# Designing a nanobody against a DUF5655 protein

The target is a DUF5655 domain-containing protein from Eubacteriales.

Target sequence, possibly a single domain: MDVLRFFDRRPRELELYQAFAAKVLAARPDTHIRVLKSQITLENRHGFAFVSLPRRKVGEPSVVVSIGLPYRISSPRIWMAVEPYPNRWTHHLLLSDETQLDAELMGWITEAAAFAAAK

Starting nanobody, numbered sequentially along the chain: EVQLVESGGGLVQPGGSLRLSCAASGVTFSTFLMGWFRQAPGKGREFVATHVRLVSRSRTNYADSVKGRFTISRDNAGNSVYLQMNSLRAEDTAVYYCLFRPLYGSSGYRTTGYWGQGTQVTVSS

Co-folded model of the target and the binder:
């Protein structure tokens, strides 16, 4: 219900979110999902991954995947990285195709989930 | 309230086949994942296979250890999921659990998954 409203008139973005969520839940079935006004939160003890819509125009239907780690990822896939607190980096990636849900991204999700669980 | 009924477990020889079924009732969600996890004695619960209905198609995922041997499918109504298990091996022995997992939460509320009670699969000579 709320996911459909979050992605109202955005069927491609909904499909991308569902593919992402399915992969996370396959590895971490006890993940909690919470739909907020501007983002969807995937969490254990704390949020470890987030899905949102791009704030500015991008060339194709996309979602933003955000992951929290205690260090900065050095990769061209990182669209933007911010450090809102010391040793807490939020990394933003654009997801525009399901092939981008690869071992590298899922490895970062694994690290993010471990980091969130340890807090 | 979602309820899951699992069936199809049993005793089978190595190289044999079984088909597991899981029927979900009380489903009020439009988007959800269904799938199978298993737990061998003394081990943690591990992923086997999932099926999710997307807007334009369906997506399946398999653990590497079962690829090519197991097939997950879903009925047309979408509330039952099946696991066809071929070329079974002793290491496939486990309790198999059905998972039903909504892909969303209500505004501000957290969601979690629903698990079946499990069905025993034993592969033994």
């Amino acid at each position: 219900m709320d996911v459909l409203r979050f992605f109202d008139r955005r069927p491609r973005e909904l499909e991308l979110y569902q593919a992402f969520a399915a992969k996370v839940l396959a590895a971490r079935p006890d993940t909690h999902i919470r739909v907020l006004k501007s983002q969807i939160t995937l969490e254990n003890r704390h949020g470890f991954a987030f899905v949102s819509l791009p704030r500015r125009k991008v060339g194709e239907p996309s979602v933003v995947v955000s992951i929290g780690l205690p260090y900065r990822i050095s990769s061209p896939r990182i669209w933007m990285a911010v450090e809102p607190y010391p040793n807490r980096w939020t990394h933003h990636l654009l997801l525009s195709d399901e092939t981008q849900l690869d071992a590298e991204l899922m490895g970062w999700i694994t690290e993010a989930a471990a980091f969130a669980a340890a807090k | 309230e979602v309820q899951l009924v699992e069936s199809g477990g049993g005793l089978v020889q190595p190289g044999g086949s079984l088909r597991l079924s899981c029927a979900a009732s009380g489903v009020t969600f439009s988007t959800f994942l269904m799938g199978w996890f298993r737990q061998a004695p003394g081990k943690g619960r591990e992923f086997v296979a999932t099926h999710v209905r997307l807007v334009s198609r369906s997506r399946t995922n398999y653990a590497d250890s079962v690829k090519g041997r197991f097939t997950i499918s879903r009925d047309n109504a979408g509330n039952s999921v099946y696991l066809q298990m071929n070329s079974l091996r002793a290491e496939d022995t486990a309790v198999y659990y059905c998972l039903f997992r909504p892909l969303y939460g209500s505004s501000g509320y957290r969601t979690t998954g629903y698990w079946g009670q499990g069905t025993q699969v034993t592969v033994s000579s």

All structures and effects on binding here come from a computer model's assessment of the interface, and none has been measured.

## CDR3 and CDR1

How much can a residue matter when it only grazes the target? The first candidate makes the substitution L99->Q in the nanobody's CDR3, where leucine just brushes target P29. Predicted binding is much weaker, and the model cannot place the nanobody with confidence. So faint a contact does not explain the loss, though leucine may help support the loop.

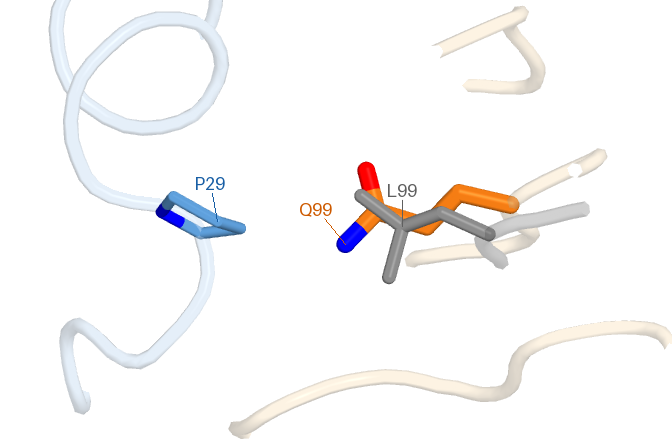
L99->Q beside target P29, with the old side chain in gray, the new one in orange and target residues in blue. Throughout, dashed lines are the polar contacts of just the one model drawn; some don't hold up in repeat predictions, and the text doesn't count them.

What about L103->P, given that this CDR3 leucine rests on target Q18 and hydrogen-bonds through its backbone to Y17? The candidate ranks far lower, with no reliable pose. Proline lacks an amide hydrogen and restricts the backbone, so it probably disrupts that arrangement.

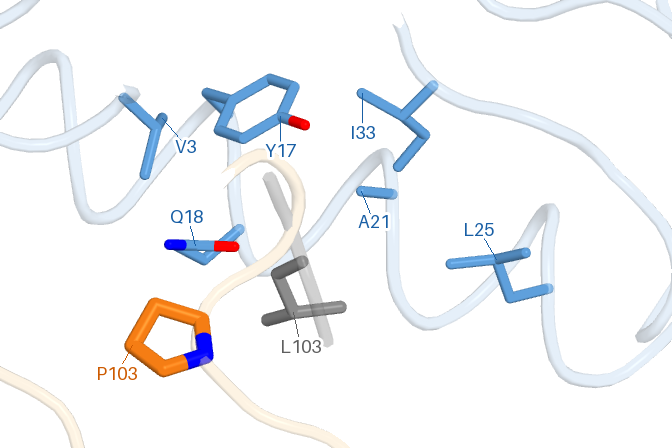
L103->P with target V3, Y17, Q18 and L25.

Suppose CDR1 takes both S30->D and L33->P, where serine skims target L4 and leucine lies against A22. What follows? Predicted binding is again much weaker, and the placement is uncertain. Proline may distort the backbone, but the added charge could also contribute.

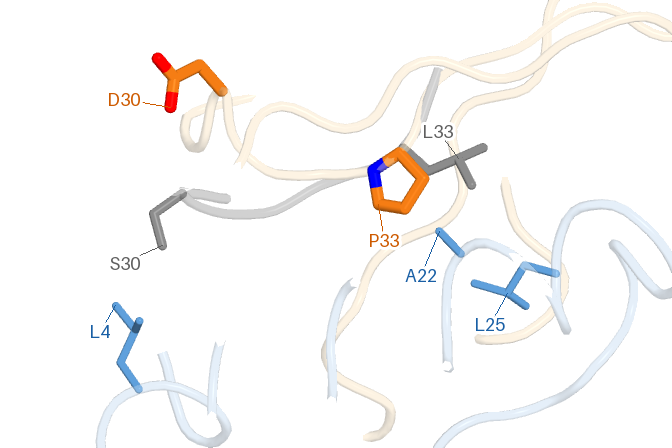
S30->D and L33->P, overlaid on the earlier pose, with target L4, A22 and L25.

How do aromatic rings fare in CDR3? L103->F replaces the leucine at target Y17 and Q18, while R110->F replaces an arginine that lies along target H32 and R34 and forms a salt bridge with E43. The pair is predicted to bind far worse and yields no dependable complex. Crowding at 103 and the missing salt bridge are both plausible causes.

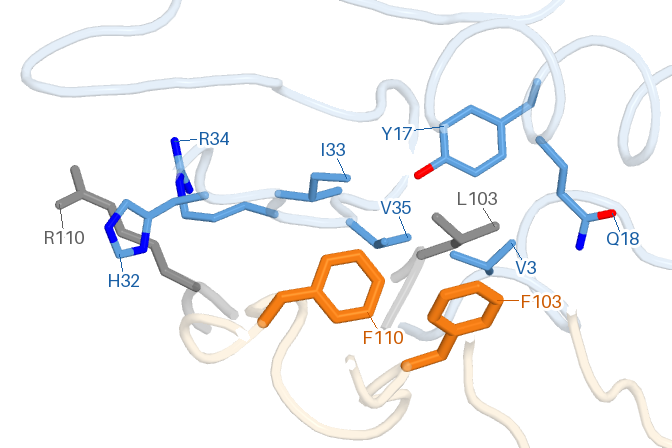
L103->F and R110->F with target Y17, Q18, H32 and R34.

Nanobody T111 pairs backbone to backbone with target I33, and its side chain also bonds to that residue's backbone. What does T111->Q do? It ranks much lower, without a convincing pose. Threonine's branched side chain favors an extended strand, which the longer, flexible glutamine may hold less well.

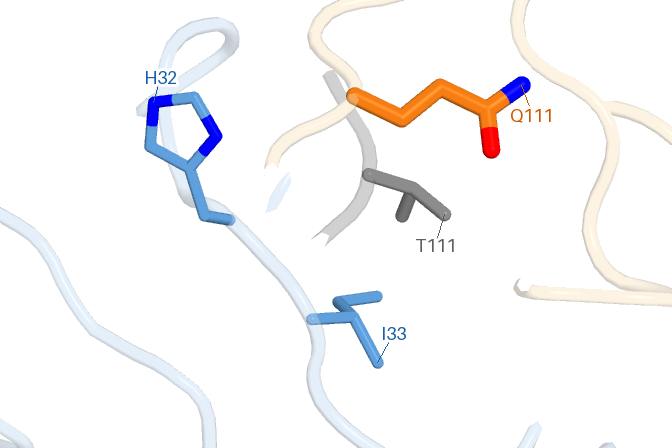
T111->Q beside target H32 and I33.

## CDR2 and position 101

What happens when R57->G removes a CDR2 salt bridge to target E98, and Y104->L changes the CDR3 residue resting on target V3? Predicted binding is weaker, and no pose is well defined. Either the lost charge pair or the smaller surface at 104 could be responsible.

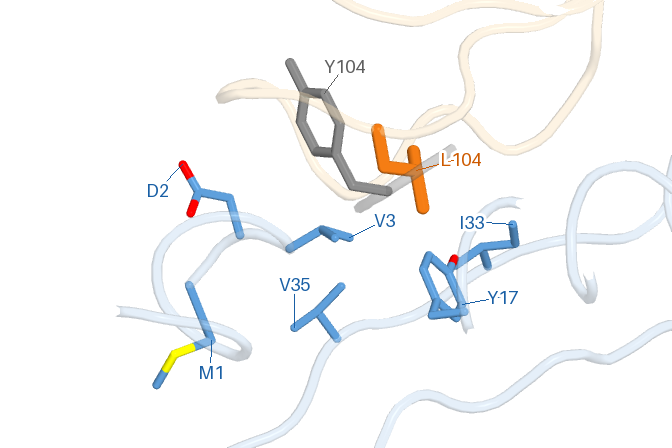
Y104->L with target M1, V3, Y17 and V35.

Nanobody R101 lies against target L25 and hydrogen-bonds to the backbone of target T31. How does R101->I compare? It is predicted to bind much worse, and its position on the target is unresolved. Isoleucine cannot make that side-chain bond and may be too short or too branched to compensate through packing.

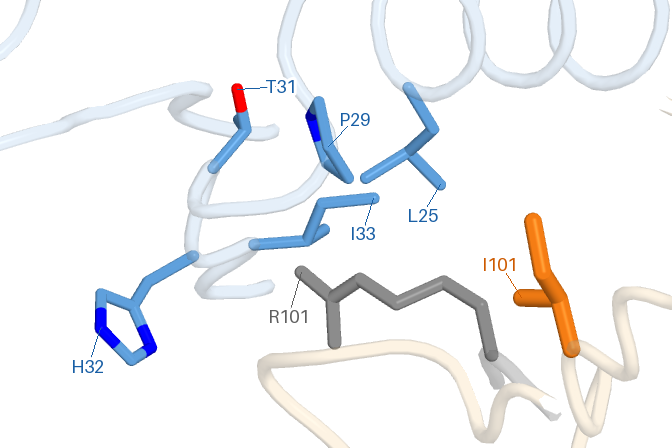
R101->I with target L25, P29, T31 and I33.

What if the same arginine takes R101->Y, while L33->E puts a charge where leucine meets target A22? This candidate ranks lower and has no trustworthy pose. Glutamate seems ill suited to a nonpolar contact, but the pairing leaves tyrosine's own effect unknown.

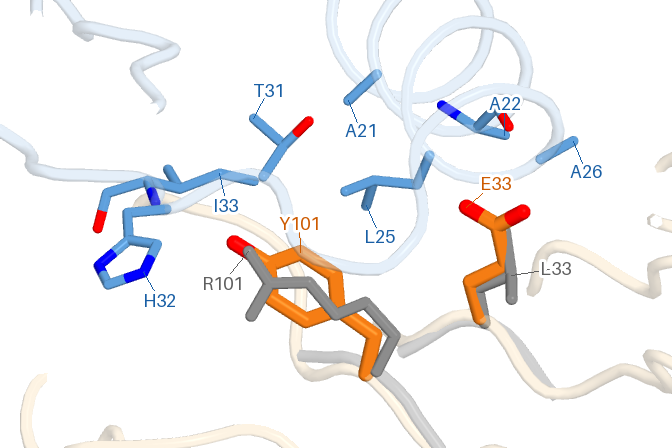
L33->E and R101->Y, overlaid on the earlier pose, with target A22, L25, T31 and I33.

Is one positive charge as good as another? R57->K changes the partner of target E98, and S30->L enlarges the residue at the edge of target L4. Predicted binding is weaker, with the placement unsettled. Lysine may not reproduce arginine's reach and bonding geometry, although the leucine could equally be the cause.

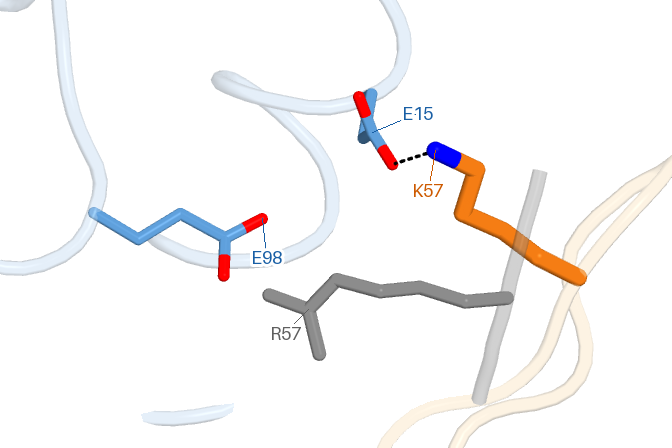
R57->K near target E15 and E98.

How does the interface respond to a little more bulk? V52->I enlarges a CDR2 contact with target A22, and G108->T adds a side chain where CDR3 pairs with the backbone of target V35. The candidate ranks far lower and lacks a credible pose. Threonine may disturb a backbone shape that glycine allows, or isoleucine may crowd the helix. The starting nanobody remains the working design.

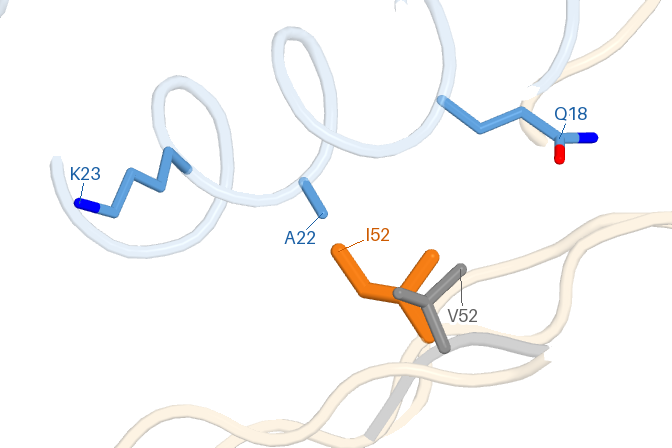
V52->I, overlaid on the earlier pose, with target Q18, A22 and K23.

What does R101->F make of arginine's site against target L25 and the backbone of target T31? Predicted binding is much stronger, and this candidate becomes the working design. The ring packs against target L25, T31 and I33, while nanobody T50 loses touch with target A26. A broad, flat, nonpolar side chain apparently fills this spot well enough to outweigh the lost hydrogen bond. Isoleucine has the wrong shape to do the same, and tyrosine may have been held back by its hydroxyl or by the accompanying glutamate.

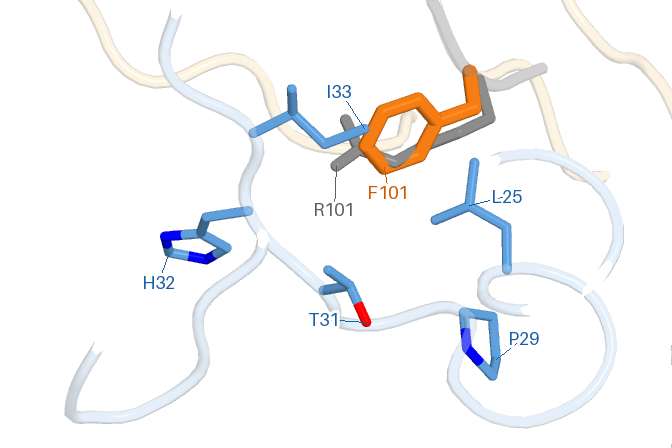
R101->F with target L25, P29, T31 and I33.

## The target's helix face and neighboring strand

Nanobody R59 touches target A19 and forms a salt bridge with E98, but also sits near the positive K23. What comes of R59->I together with Y109->D, at a CDR3 position that only skirts target I33, R34 and V35? The candidate is predicted to bind better, and both substitutions are carried forward. I59 keeps the A19 contact and sheds both charge interactions, D109 stays peripheral, and nanobody V55 parts from target L14. Relief from the repulsion with K23 may help, though this pair cannot assign credit.

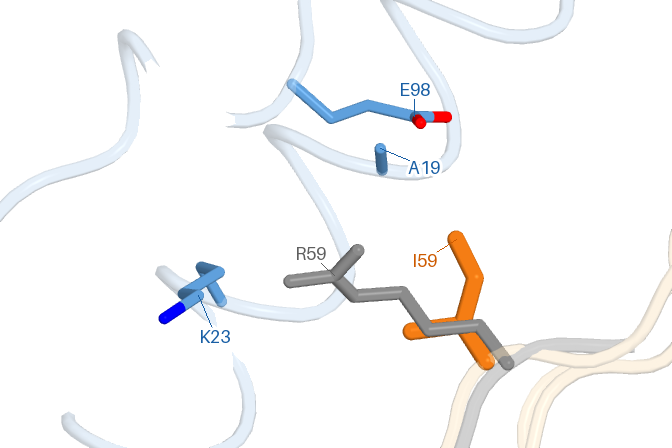
R59->I with target A19, K23 and E98.

What about S107->Y with T111->V? In the working design, the serine now hardly reaches target D2, and the threonine pairs with the backbone of target I33. The candidate ranks higher, so both substitutions stay. Y107 bonds backbone to backbone with target M1 and packs against M1, L36 and K37. V111 preserves the strand pairing, and nanobody L103 regains its bond to target Y17. The ring's added surface may contribute, as may valine, which shares the branching of threonine that glutamine lacks.

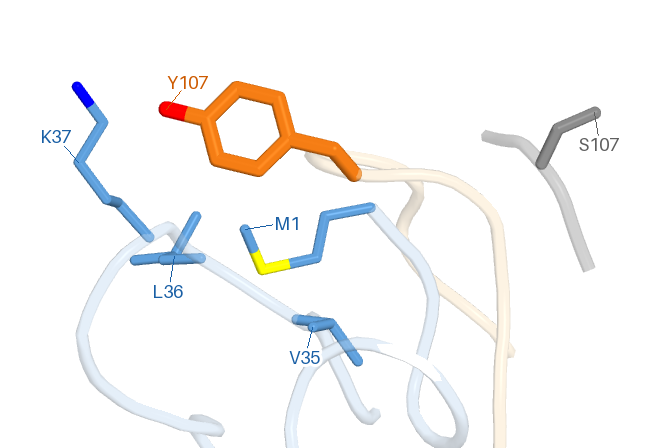
S107->Y, with the old nanobody overlaid on the new pose, beside target M1, V35, L36 and K37.

Which way does I59->R move things, exchanging the isoleucine on target A19 for the original arginine? Predicted binding is weaker. The salt bridge to target E98 returns, but so does the closeness to K23, and the A19 contact disappears, as does that between nanobody L33 and target L25. This single substitution shows that isoleucine is preferred here, probably because the salt bridge does not repay the repulsion and poorer packing.

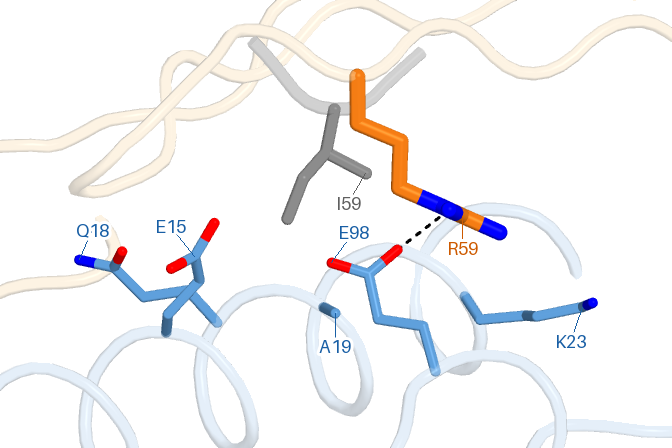
I59->R with target E15, A19, K23 and E98.

And what of Y107->S with D109->Y, where the tyrosine covers target M1, L36 and K37 and the aspartate just borders I33, R34 and V35? This candidate is predicted to bind worse. S107 still bonds to target M1 but no longer reaches L36 or K37, Y109 remains marginal, and nanobody L103 loses its bond to target Y17. The reduced packing at 107 is a likely cause, although an effect at 109 cannot be excluded.

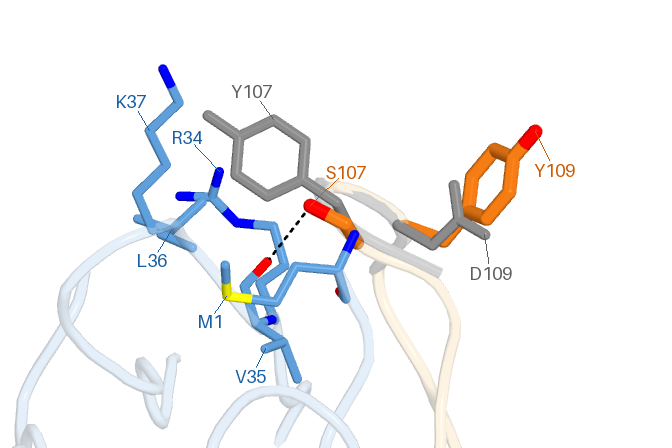
Y107->S and D109->Y with target M1, R34, L36 and K37.

Nanobody L33 now rests on both A22 and L25 of the target. What is the effect of L33->Q, polar but uncharged? It ranks far lower. Glutamine touches target A22 and bonds to its backbone but leaves L25. Nanobody T31, V52 and V55 gain contacts, while I59 slips off target A19 and L103 loses its bond to Y17. The new hydrogen bonds seem a poor exchange for nonpolar packing, consistent with the candidates that carried proline or glutamate at 33.

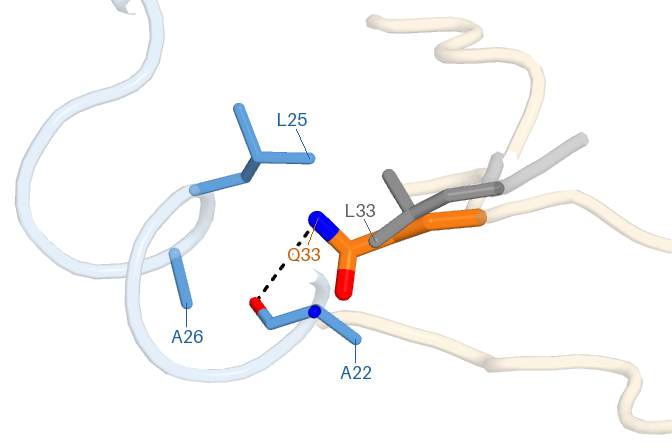
L33->Q with target A22, L25 and A26.

## What the target asks of a binder

The best design overall carries R59->I, R101->F, S107->Y, Y109->D and T111->V. It is predicted to bind far better than the starting nanobody, with a confidently modelled interface.

Final sequence: EVQLVESGGGLVQPGGSLRLSCAASGVTFSTFLMGWFRQAPGKGREFVATHVRLVSRSITNYADSVKGRFTISRDNAGNSVYLQMNSLRAEDTAVYYCLFFPLYGSYGDRVTGYWGQGTQVTVSS

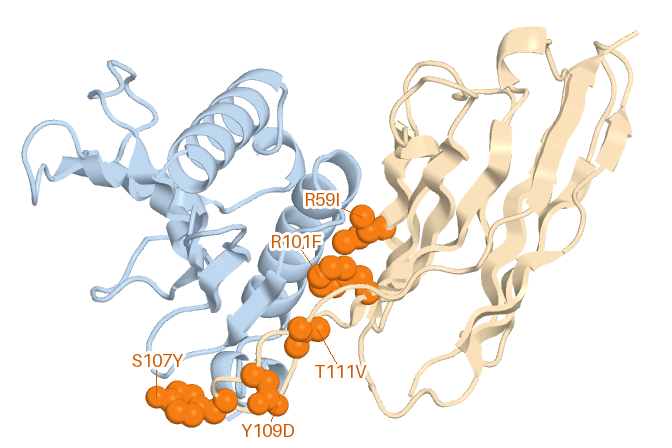
The final complex, with the target in pale blue, the nanobody in pale orange and side chains that differ from the start as orange spheres.

The predictions favor nonpolar coverage of the target's helix face. The clearest choices are nanobody F101 against target L25, T31 and I33, leucine at 33 against A22 and L25, and isoleucine at 59 against A19. Framework F37, F47 and W115, never varied, cover target A26 and P29.

They also favor a CDR3 that pairs with the target's backbone, with G108 opposite V35 and a small branched residue at 111 opposite I33. Nanobody L103 holds on to target Y17 and Q18, and Y107 spreads over M1, L36 and K37. Arginine at 57 suits the acidic target residues E15 and E98. The support for G108, Y107 and R57 comes only from paired substitutions, and the role of D109 is unresolved.

The predictions argue against glutamine at nanobody positions 33, 99 and 111, proline at 103, isoleucine at 101, and arginine at 59 beside target K23. On this surface, well-fitted nonpolar side chains tend to rank higher than ones that offer an extra hydrogen bond or salt bridge.